The target is a type II secretion system protein from Thermus thermophilus: MYDPLSDAVSRTEGYLKQVRAKAMATTSAYRVSVNGNRLEAAYAGTCRSPSFTPDPALQMELPQGVSAALTPGGAALCFTSRGLLMLLNGGSYTGEPILTLRDTPGRSKALKLLLGGGVVRQ

The starting antibody Fv, numbered sequentially along each chain: VH: EVQLVESGGGLVQPKGSLKLSCAASGFTFRYYNMNWVRQAPGKGLEWVARIKSKSDDYVTYYADSVKDRFTISRDDSQSMLYLQMNNLKTEDTAMYYCVRALSDYWGQGTSVTVSS VL: DIQMTQSPASLSASVGETVTITCRASGNLTGFLAWFQQKQGKSPQLLVYNAATLKDGVPSRFSGSGSGTQYSLKINSLQPEDFGSYYCQHDDESSQTFGGGTKLEIK

The predicted pose of the binder on its target:
């Protein structure tokens, strides 16, 4: 039985690992942002760069009826060239970021983003 | 076409009880979390309660203002959502809306007036 | 719990003007932000979900934006049918919290 939420969790995990691997392979920083029902990647020399260049090969649309929110709201994830995680636009947030996926019926699943660059299902 | 039709509102005295119903159609009701939201006359929106689907074990949540007095429930076989309201107070006077999951669909509401 | 402080409480504007309604959260959001329109005597209707995504059928003159604790609904080129009340909502696992509302009057 197809479950769009479970599919979205699996695809998002794979996407985050792919972006992290790209950051290390290209010795670049990669930012991931949630934009509506899309995850978008962009690169720069460092996570502290004032501007990032979009990477169109690393755009991912969530399955129909699934949306995402990052905690803290409005933040973005940044993988360093060594594959470590920095949180951009997180304000005073000090915990590990959480990416929450939610389907149309209101069920949700979460991925916790570890500072070492790993992703754990909640 | 998604439809949510509330019923069961009316005039009731303080400390009385009332049970609201919401008939759902046009979607697979048993998969959806459901909410009640109310609006006192001339006031803003206030969330009342949530009941989750069977896949989340029908977990319920309540606003502090109604906790221990109201009970949200559902009957998936009949596609019905309910709100049992006990020990009613004048501040419970409001239009009560049946609201689907992400608040993407709202019923027309049923009016509850709590007055001596 | 996260509280949503909505401003202004009321707003008067002319057709063709651009208006902005804001919501400020008491802390970083743990869930999803949405905007609703309620016309006099009617049920609320969803305009924007996930902070910035327009619901299908909503005119493009509406837009949502924001991050962190500050969120806005912008209405460009106001039309007569836009009058009514507007509410923001934070929706997480255990609760929903609405802003206090903004009554928009067209003059």
């Amino acid at each position: 039985m197809y479950d769009p939420l479970s599919d979205a969790v699996s695809r998002t995990e794979g996407y985050l690992k792919q972006v992290r691997a790209k950051a290390m392979a290209t010795t670049s920083a990669y930012r991931v942002s949630v934009n509506g029902n899309r995850l978008e990647a962009a690169y720069a020399g460092t996570c502290r760069s004032p501007s990032f260049t979009p990477d169109p090969a690393l755009q991912m649309e969530l399955p129909q009826g699934v949306s995402a929110a990052l905690t803290p709201g409005g933040a973005a994830l940044c993988f360093t060239s060594r594959g470590l995680l920095m949180l951009l636009n997180g304000g005073s947030y000090t915990g590990e970021p959480i990416l929450t996926l939610r389907d149309t019926p209101g069920r949700s699943k979460a991925l916790k983003l570890l500072l070492g660059g790993g992703v754990v299902r909640q | 076409e998604v439809q949510l039709v509330e019923s069961g509102g009316g005039l009731v005295q303080p400390k009385g009880s009332l049970k609201l119903s919401c008939a759902a159609s046009g979607f697979t009701f048993r998969y959806y979390n459901m909410n009640w939201v109310r609006q006192a006359p001339g006031k803003g929106l206030e969330w009342v309660a949530r009941i989750k689907s069977k896949s989340d074990d029908y977990v319920t949540y309540y606003a502090d203002s109604v906790k221990d007095r109201f009970t949200i429930s559902r009957d998936d076989s009949q596609s019905m959502l309910y709100l049992q309201m006990n020990n009613l107070k004048t501040e419970d006077t409001a239009m009560y809306y049946c609201v689907r999951a992400l608040s993407d669909y709202w019923g027309q509401g049923t009016s509850v007036t709590v007055s001596s | 719990d996260i509280q949503m402080t909505q401003s202004p409480a009321s707003l008067s504007a002319s057709v063709g003007e651009t208006v902005t309604i804001t919501c400020r959260a008491s802390g970083n959001l743990t869930g999803f932000l949405a905007w609703f329109q309620q016309k006099q005597g009617k049920s609320p209707q969803l305009l924007v979900y996930n902070a910035a995504t327009l619901k299908d059928g909503v005119p493009s003159r509406f837009s949502g934006s924001g991050s962190g604790t500050q969120y806005s609904l912008k209405i460009n080129s106001l039309q007569p049918e836009d009058f009514g009340s507007y509410y923001c909502q934070h929706d997480d696992e255990s609760s929903q919290t609405f802003g206090g509302g903004t009554k928009l009057e067209i003059k």

All structures and binding effects described here are computed predictions, not measurements.

The first design is light N28S + L29I. In CDR-L1, light N28 rests on target P72, while light L29 only grazes target T71, P72 and G73. I'd call the pair a predicted winner for binding, and it becomes the current lead. Light S28 lies against target Y93, and light I29 makes a backbone-to-backbone hydrogen bond with target G73. Light T30 gains contact with target A69 and a hydrogen bond to T71, and heavy L102 reaches target G106. CDR-L1 probably sits better as a whole.

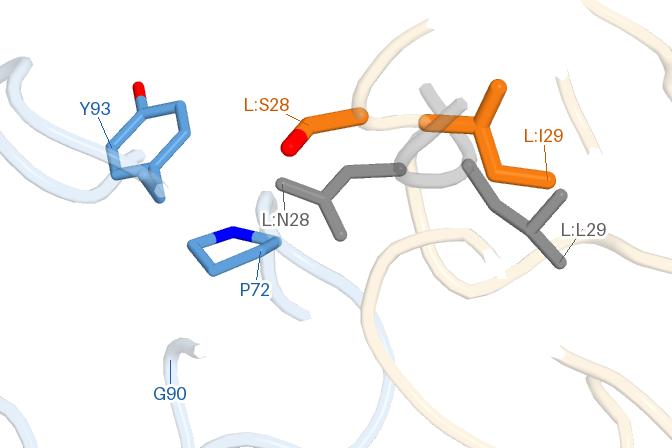
Light N28S + L29I near target P72, G90 and Y93, with old side chains gray, new ones orange and target residues blue. Here and below, any dashes link polar atoms that lie close in one sampled model; the text counts only contacts that most of the models share.

Heavy Y32F + light F32N changes two aromatics: heavy Y32 touches target T104 and P105, and light F32 covers target A68, A69, T100 and R102. Predicted status: affinity greatly diminished versus the current lead. No reliable bound arrangement emerges. Losing the light-chain ring over the target's strands is a plausible cause, though the missing heavy-chain hydroxyl may contribute.

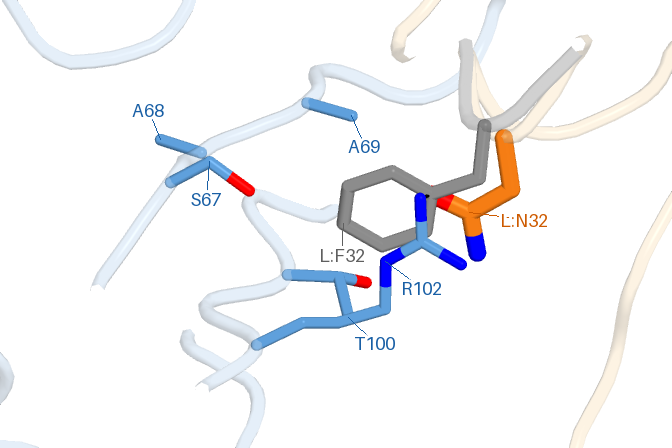
Light F32N beside target S67, A68, A69, T100 and R102.

In light S28I + G31F, the old serine touches target Y93 and the glycine shares a backbone hydrogen bond with target L70. These edits are expected to weaken the complex severely. Light I28 contacts target P72 and Y93, while light F31 meets target G73 and G74 without the L70 bond. Light T30 also loses its hydrogen bond to target T71. A ring in place of glycine likely prevents the backbones from approaching closely.

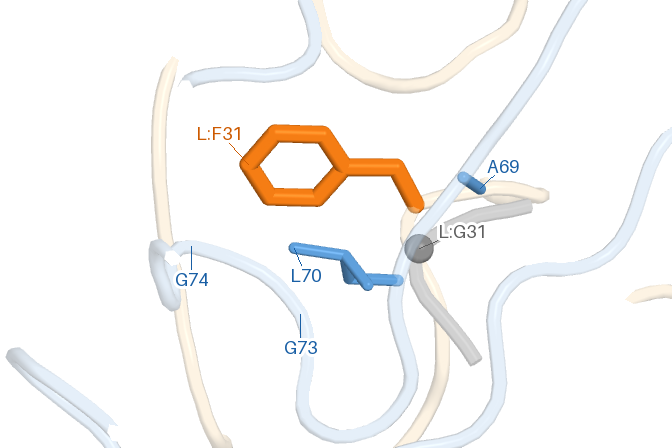
Light G31F with target A69, L70, G73 and G74.

Light F32W + D91P alters the ring over the target's strands and the CDR-L3 aspartate that forms a salt bridge with target R102. In the prediction, this appears to compromise binding badly. The Fv cannot be placed with confidence. Proline removes the charge and constrains the backbone, while tryptophan needs more room, so either could be responsible.

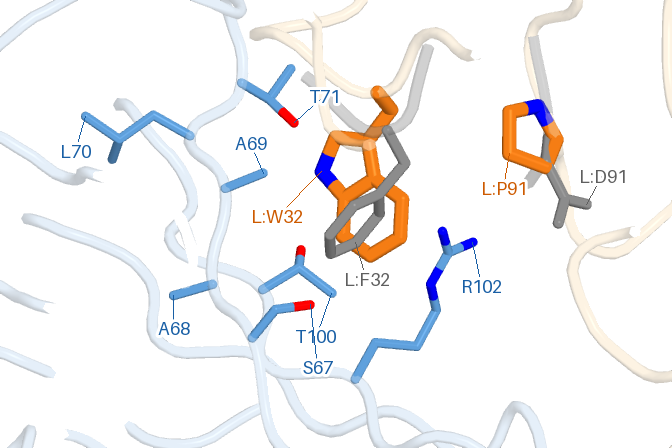
Light F32W + D91P laid onto the earlier design's pose, near target A68, A69, T100 and R102.

Next is light T30S + Y49H. Light T30 touches target A69 and hydrogen-bonds to T71; light Y49, in the framework, has no consistent target contact. I'd call this a winner for predicted binding, and both edits join the current lead. Light S30 only brushes target L70, T71 and G73, and light H49 still lacks a steady partner. Light F32 adds target S67, while heavy L102 loses target T104. These contacts do not readily explain the gain.

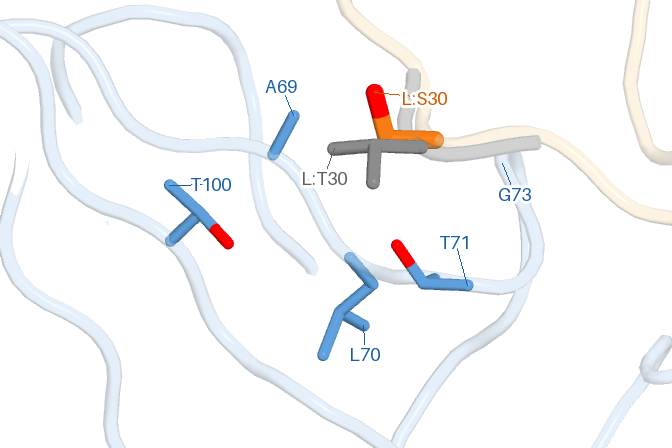
Light T30S near target A69, L70, T71 and G73.

Light F32W + D91T revisits the ring, which now also covers target S67, and the salt bridge to target R102. Status of the pair: computed affinity far below the current lead's. Light W32 touches the same residues as phenylalanine, but light T91 offers target R102 only a backbone hydrogen bond. The lost charge pairing is the likelier cause, although tryptophan is not cleared.

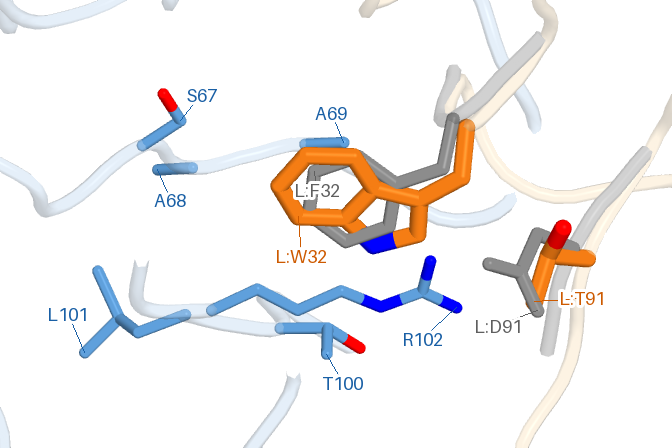
Light F32W + D91T with target S67, A68, A69, T100 and R102.

Light F32Y + N50F edits the same ring along with the CDR-L2 asparagine that hydrogen-bonds to target S67. Note that the complex is expected to be much weaker. Light Y32 hydrogen-bonds to target S67 but leaves T100, and light F50 merely rests against that serine. Heavy R50 also ends up near target R102. Altered seating and repulsion between the arginines may outweigh the new bonds.

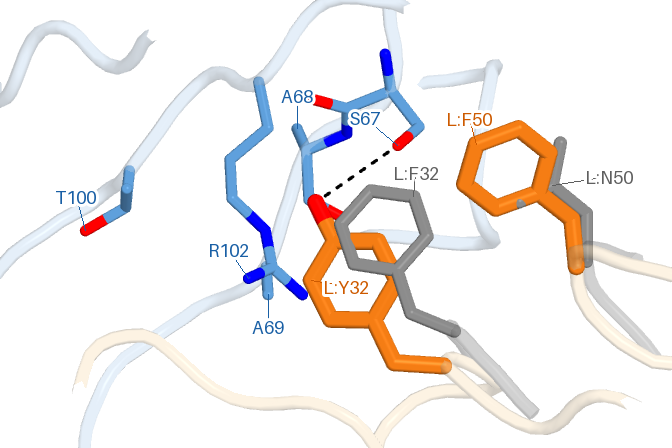
Light F32Y + N50F near target S67, A69, T100 and R102, with the old binder laid onto the new pose.

Heavy N33R + A101V + light S28D + I29V spans both chains. Heavy N33 hydrogen-bonds to the backbone of target P105 and G106, and heavy A101 touches target P105. Light S28 meets target Y93, and light I29 bonds to target G73. As modelled, the combination appears to damage binding heavily. It yields no trustworthy pose; crowding around target P105 is one possible reason.

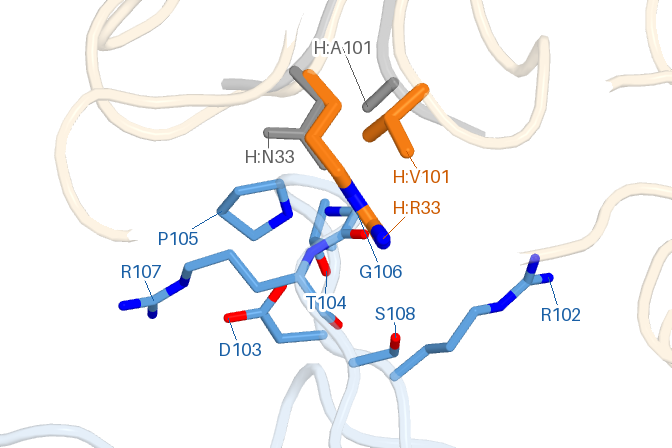
Heavy N33R + A101V laid onto the earlier design's pose, beside target R102 through S108.

In heavy A101L + light S30T, the alanine sits against target P105 and the serine skims target L70, T71 and G73. I'd call this a predicted loser by a wide margin. No dependable structure results. Since earlier leads accommodate light T30, suspicion falls mainly on the leucine, which may be too large for the space beside target P105.

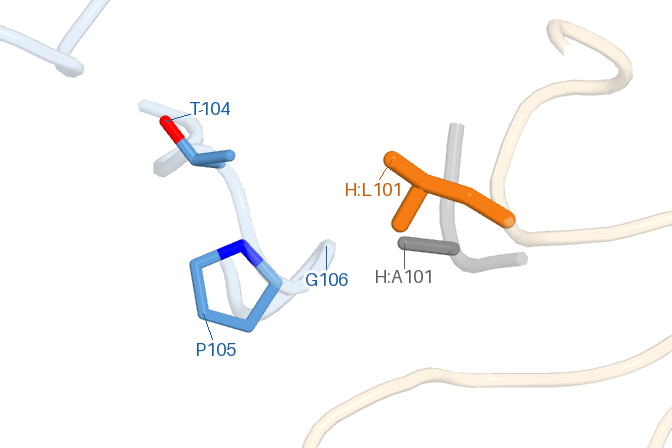
Heavy A101L with target T104, P105 and G106.

Heavy D56Q + light S30L changes two marginal contacts, the CDR-H2 aspartate near target R107 and the serine near target L70, T71 and G73. Predicted status: affinity sharply reduced from the current lead. Heavy Q56 now lies against target R107, and light L30 against target A69 and T71. However, the backbone bonds from light G31 to target L70 and light G68 to target G73 disappear. The leucine may gain its contacts by prying the backbones apart.

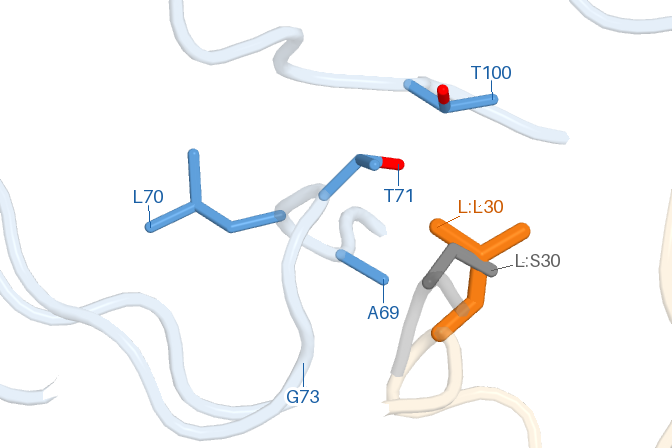
Light S30L among target A69, L70, T71 and G73.

Light I29L + S30D + H49Y + D91S replaces, respectively, a backbone partner of target G73, the lightly touching serine, a framework residue without steady contact, and the salt-bridge partner of target R102. The set is expected to weaken the complex greatly. Its binding geometry is unresolved. Two edits restore starting residues, so the lost salt bridge or the new charge at light 30 seems more suspect.

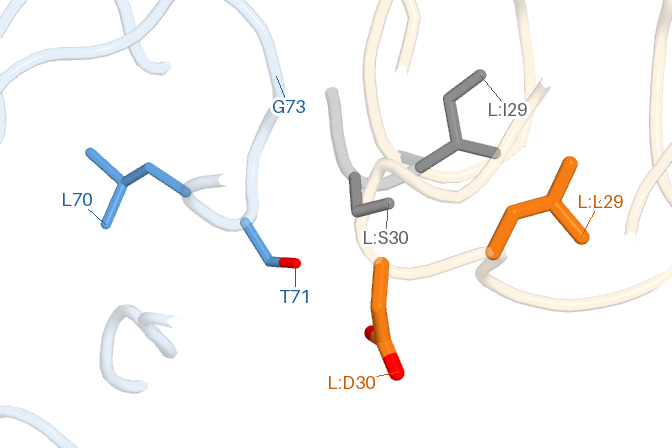
Light S30D + I29L near target L70, T71 and G73.

Heavy Y31P + Y32R + light S30N + G31N edits both CDR1 loops. Heavy Y31 grazes target P105, and heavy Y32 covers target T104 and P105; light S30 makes glancing contact beside the bond from light G31 to target L70. By computation, binding appears severely compromised. No convincing pose is found. Losing the heavy Y32 ring and the flexible light-chain glycine could disturb both contact patches.

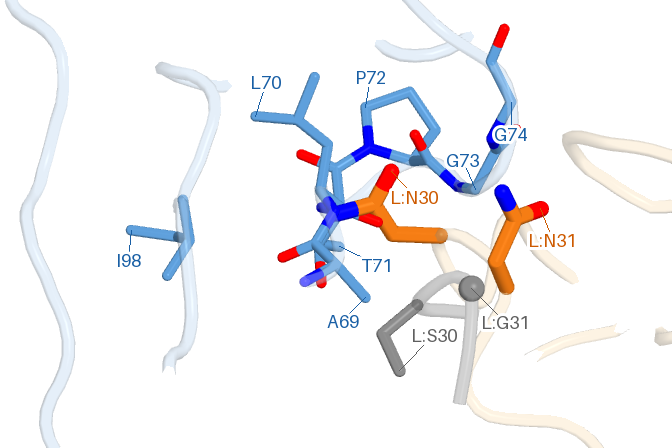
Light S30N + G31N laid onto the earlier design's pose, beside target A69 through G74.

In heavy L102H + light S30Y, the CDR-H3 leucine contacts target R102 and G106, while the serine just reaches target L70, T71 and G73. I'd call the pair a heavy loser for predicted binding. The Fv's placement is uncertain. Histidine may suit the aliphatic stretch of target R102 less well than leucine, and tyrosine may crowd CDR-L1.

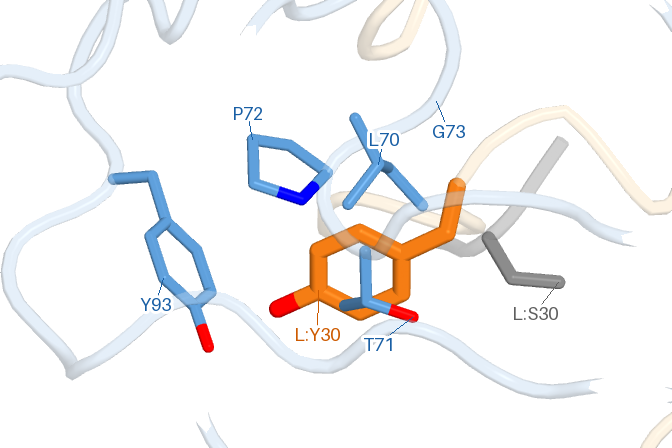
Light S30Y laid onto the earlier design's pose, near target L70, T71, G73 and Y93.

Light S30Q + G31H + F32L + N50H replaces that serine, the glycine bonded to target L70, the ring over the strands and the asparagine bonded to target S67. Status of these edits: modelled affinity much diminished versus the current lead. The pose shifts, with light Q30 bonding to the backbones of target G36 and L70, light H31 touching target N35, and light H50 keeping the bond to target S67. Light L32 scarcely reaches the strands, light I29 loses target G73, and heavy R50 approaches target R102. The new contacts probably cannot repay those they displace.

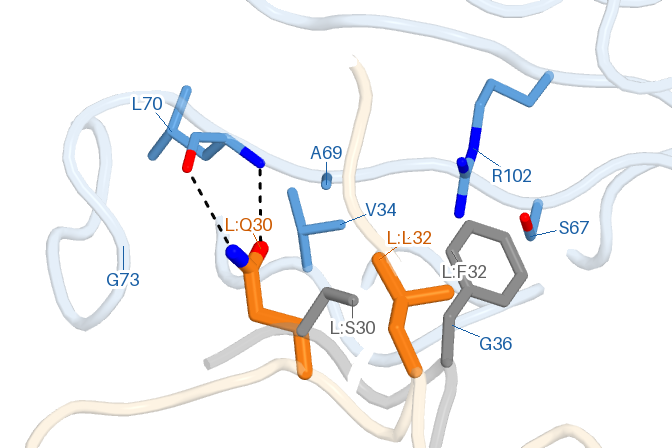
Light S30Q + F32L near target G36, S67, A69, L70 and R102, with the old binder laid onto the new pose.

Heavy S103F + D104Q + light A51T + T53N changes CDR-H3 and CDR-L2 residues with no consistent target contact, apart from heavy D104 brushing target T104. The combination is expected to strengthen the complex, and it becomes the current lead. Light N53 hydrogen-bonds to target N35, while the other new residues have no steady partner. Heavy L102 trades target G106 for T104. The added bond plausibly helps, but indirect effects on loop shape cannot be excluded.

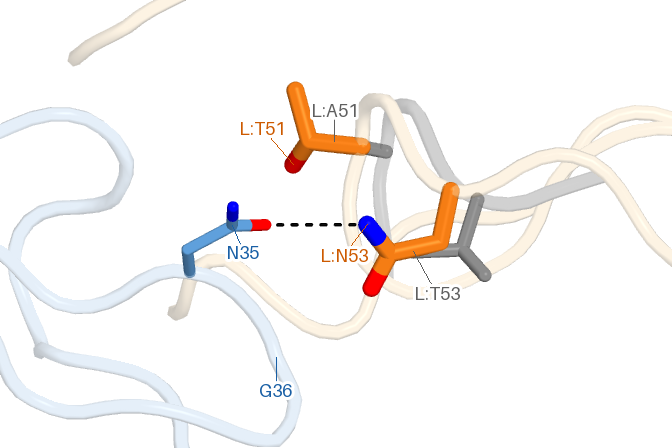
Light T53N + A51T with target N35 and G36.

This design is the best overall, with predicted binding far better than the start. It carries heavy S103F + D104Q and light N28S + L29I + T30S + Y49H + A51T + T53N.

Its sequence: VH: EVQLVESGGGLVQPKGSLKLSCAASGFTFRYYNMNWVRQAPGKGLEWVARIKSKSDDYVTYYADSVKDRFTISRDDSQSMLYLQMNNLKTEDTAMYYCVRALFQYWGQGTSVTVSS VL: DIQMTQSPASLSASVGETVTITCRASGSISGFLAWFQQKQGKSPQLLVHNTANLKDGVPSRFSGSGSGTQYSLKINSLQPEDFGSYYCQHDDESSQTFGGGTKLEIK

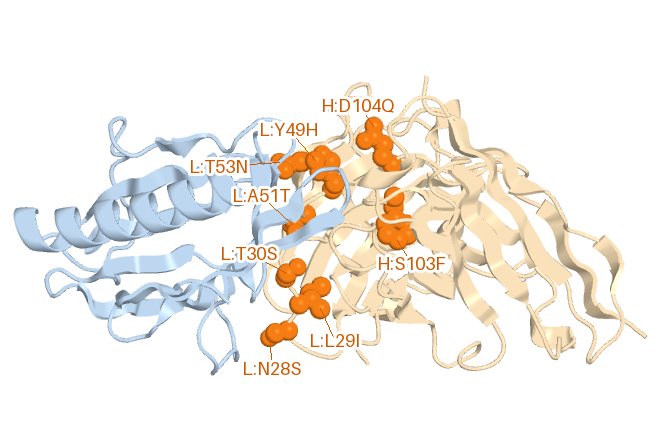
The final complex, with the target pale blue, the binder pale orange and side chains that differ from the start as orange spheres.

The predictions favor a binder that fits closely against this target's backbone, though every preference is inferred from edits made in groups. Light I29 and G68 bond to target G73, and light G31 to target L70, all through backbone atoms. That fit seems best served by glycine at light 31 and small side chains at light 28 and 30. Over the target's strands, the favored residue is phenylalanine at light 32, with an acidic light D91 to pair with target R102. Polar side chains add hydrogen bonds, from light N53 to target N35 and light E93 to target S108, while light N50 ends up against target G36.

Around target R102 to G106, the predictions favor aromatic heavy Y32, hydrogen-bonding heavy N33, small heavy A101 and hydrophobic heavy L102. They argue against adding bulk at light 30, light 31 or heavy 101, replacing light F32 even with another aromatic, removing the charge of light D91, or bringing heavy R50 close to target R102. Extra side-chain contact is not expected to help when it costs the existing backbone hydrogen bonds.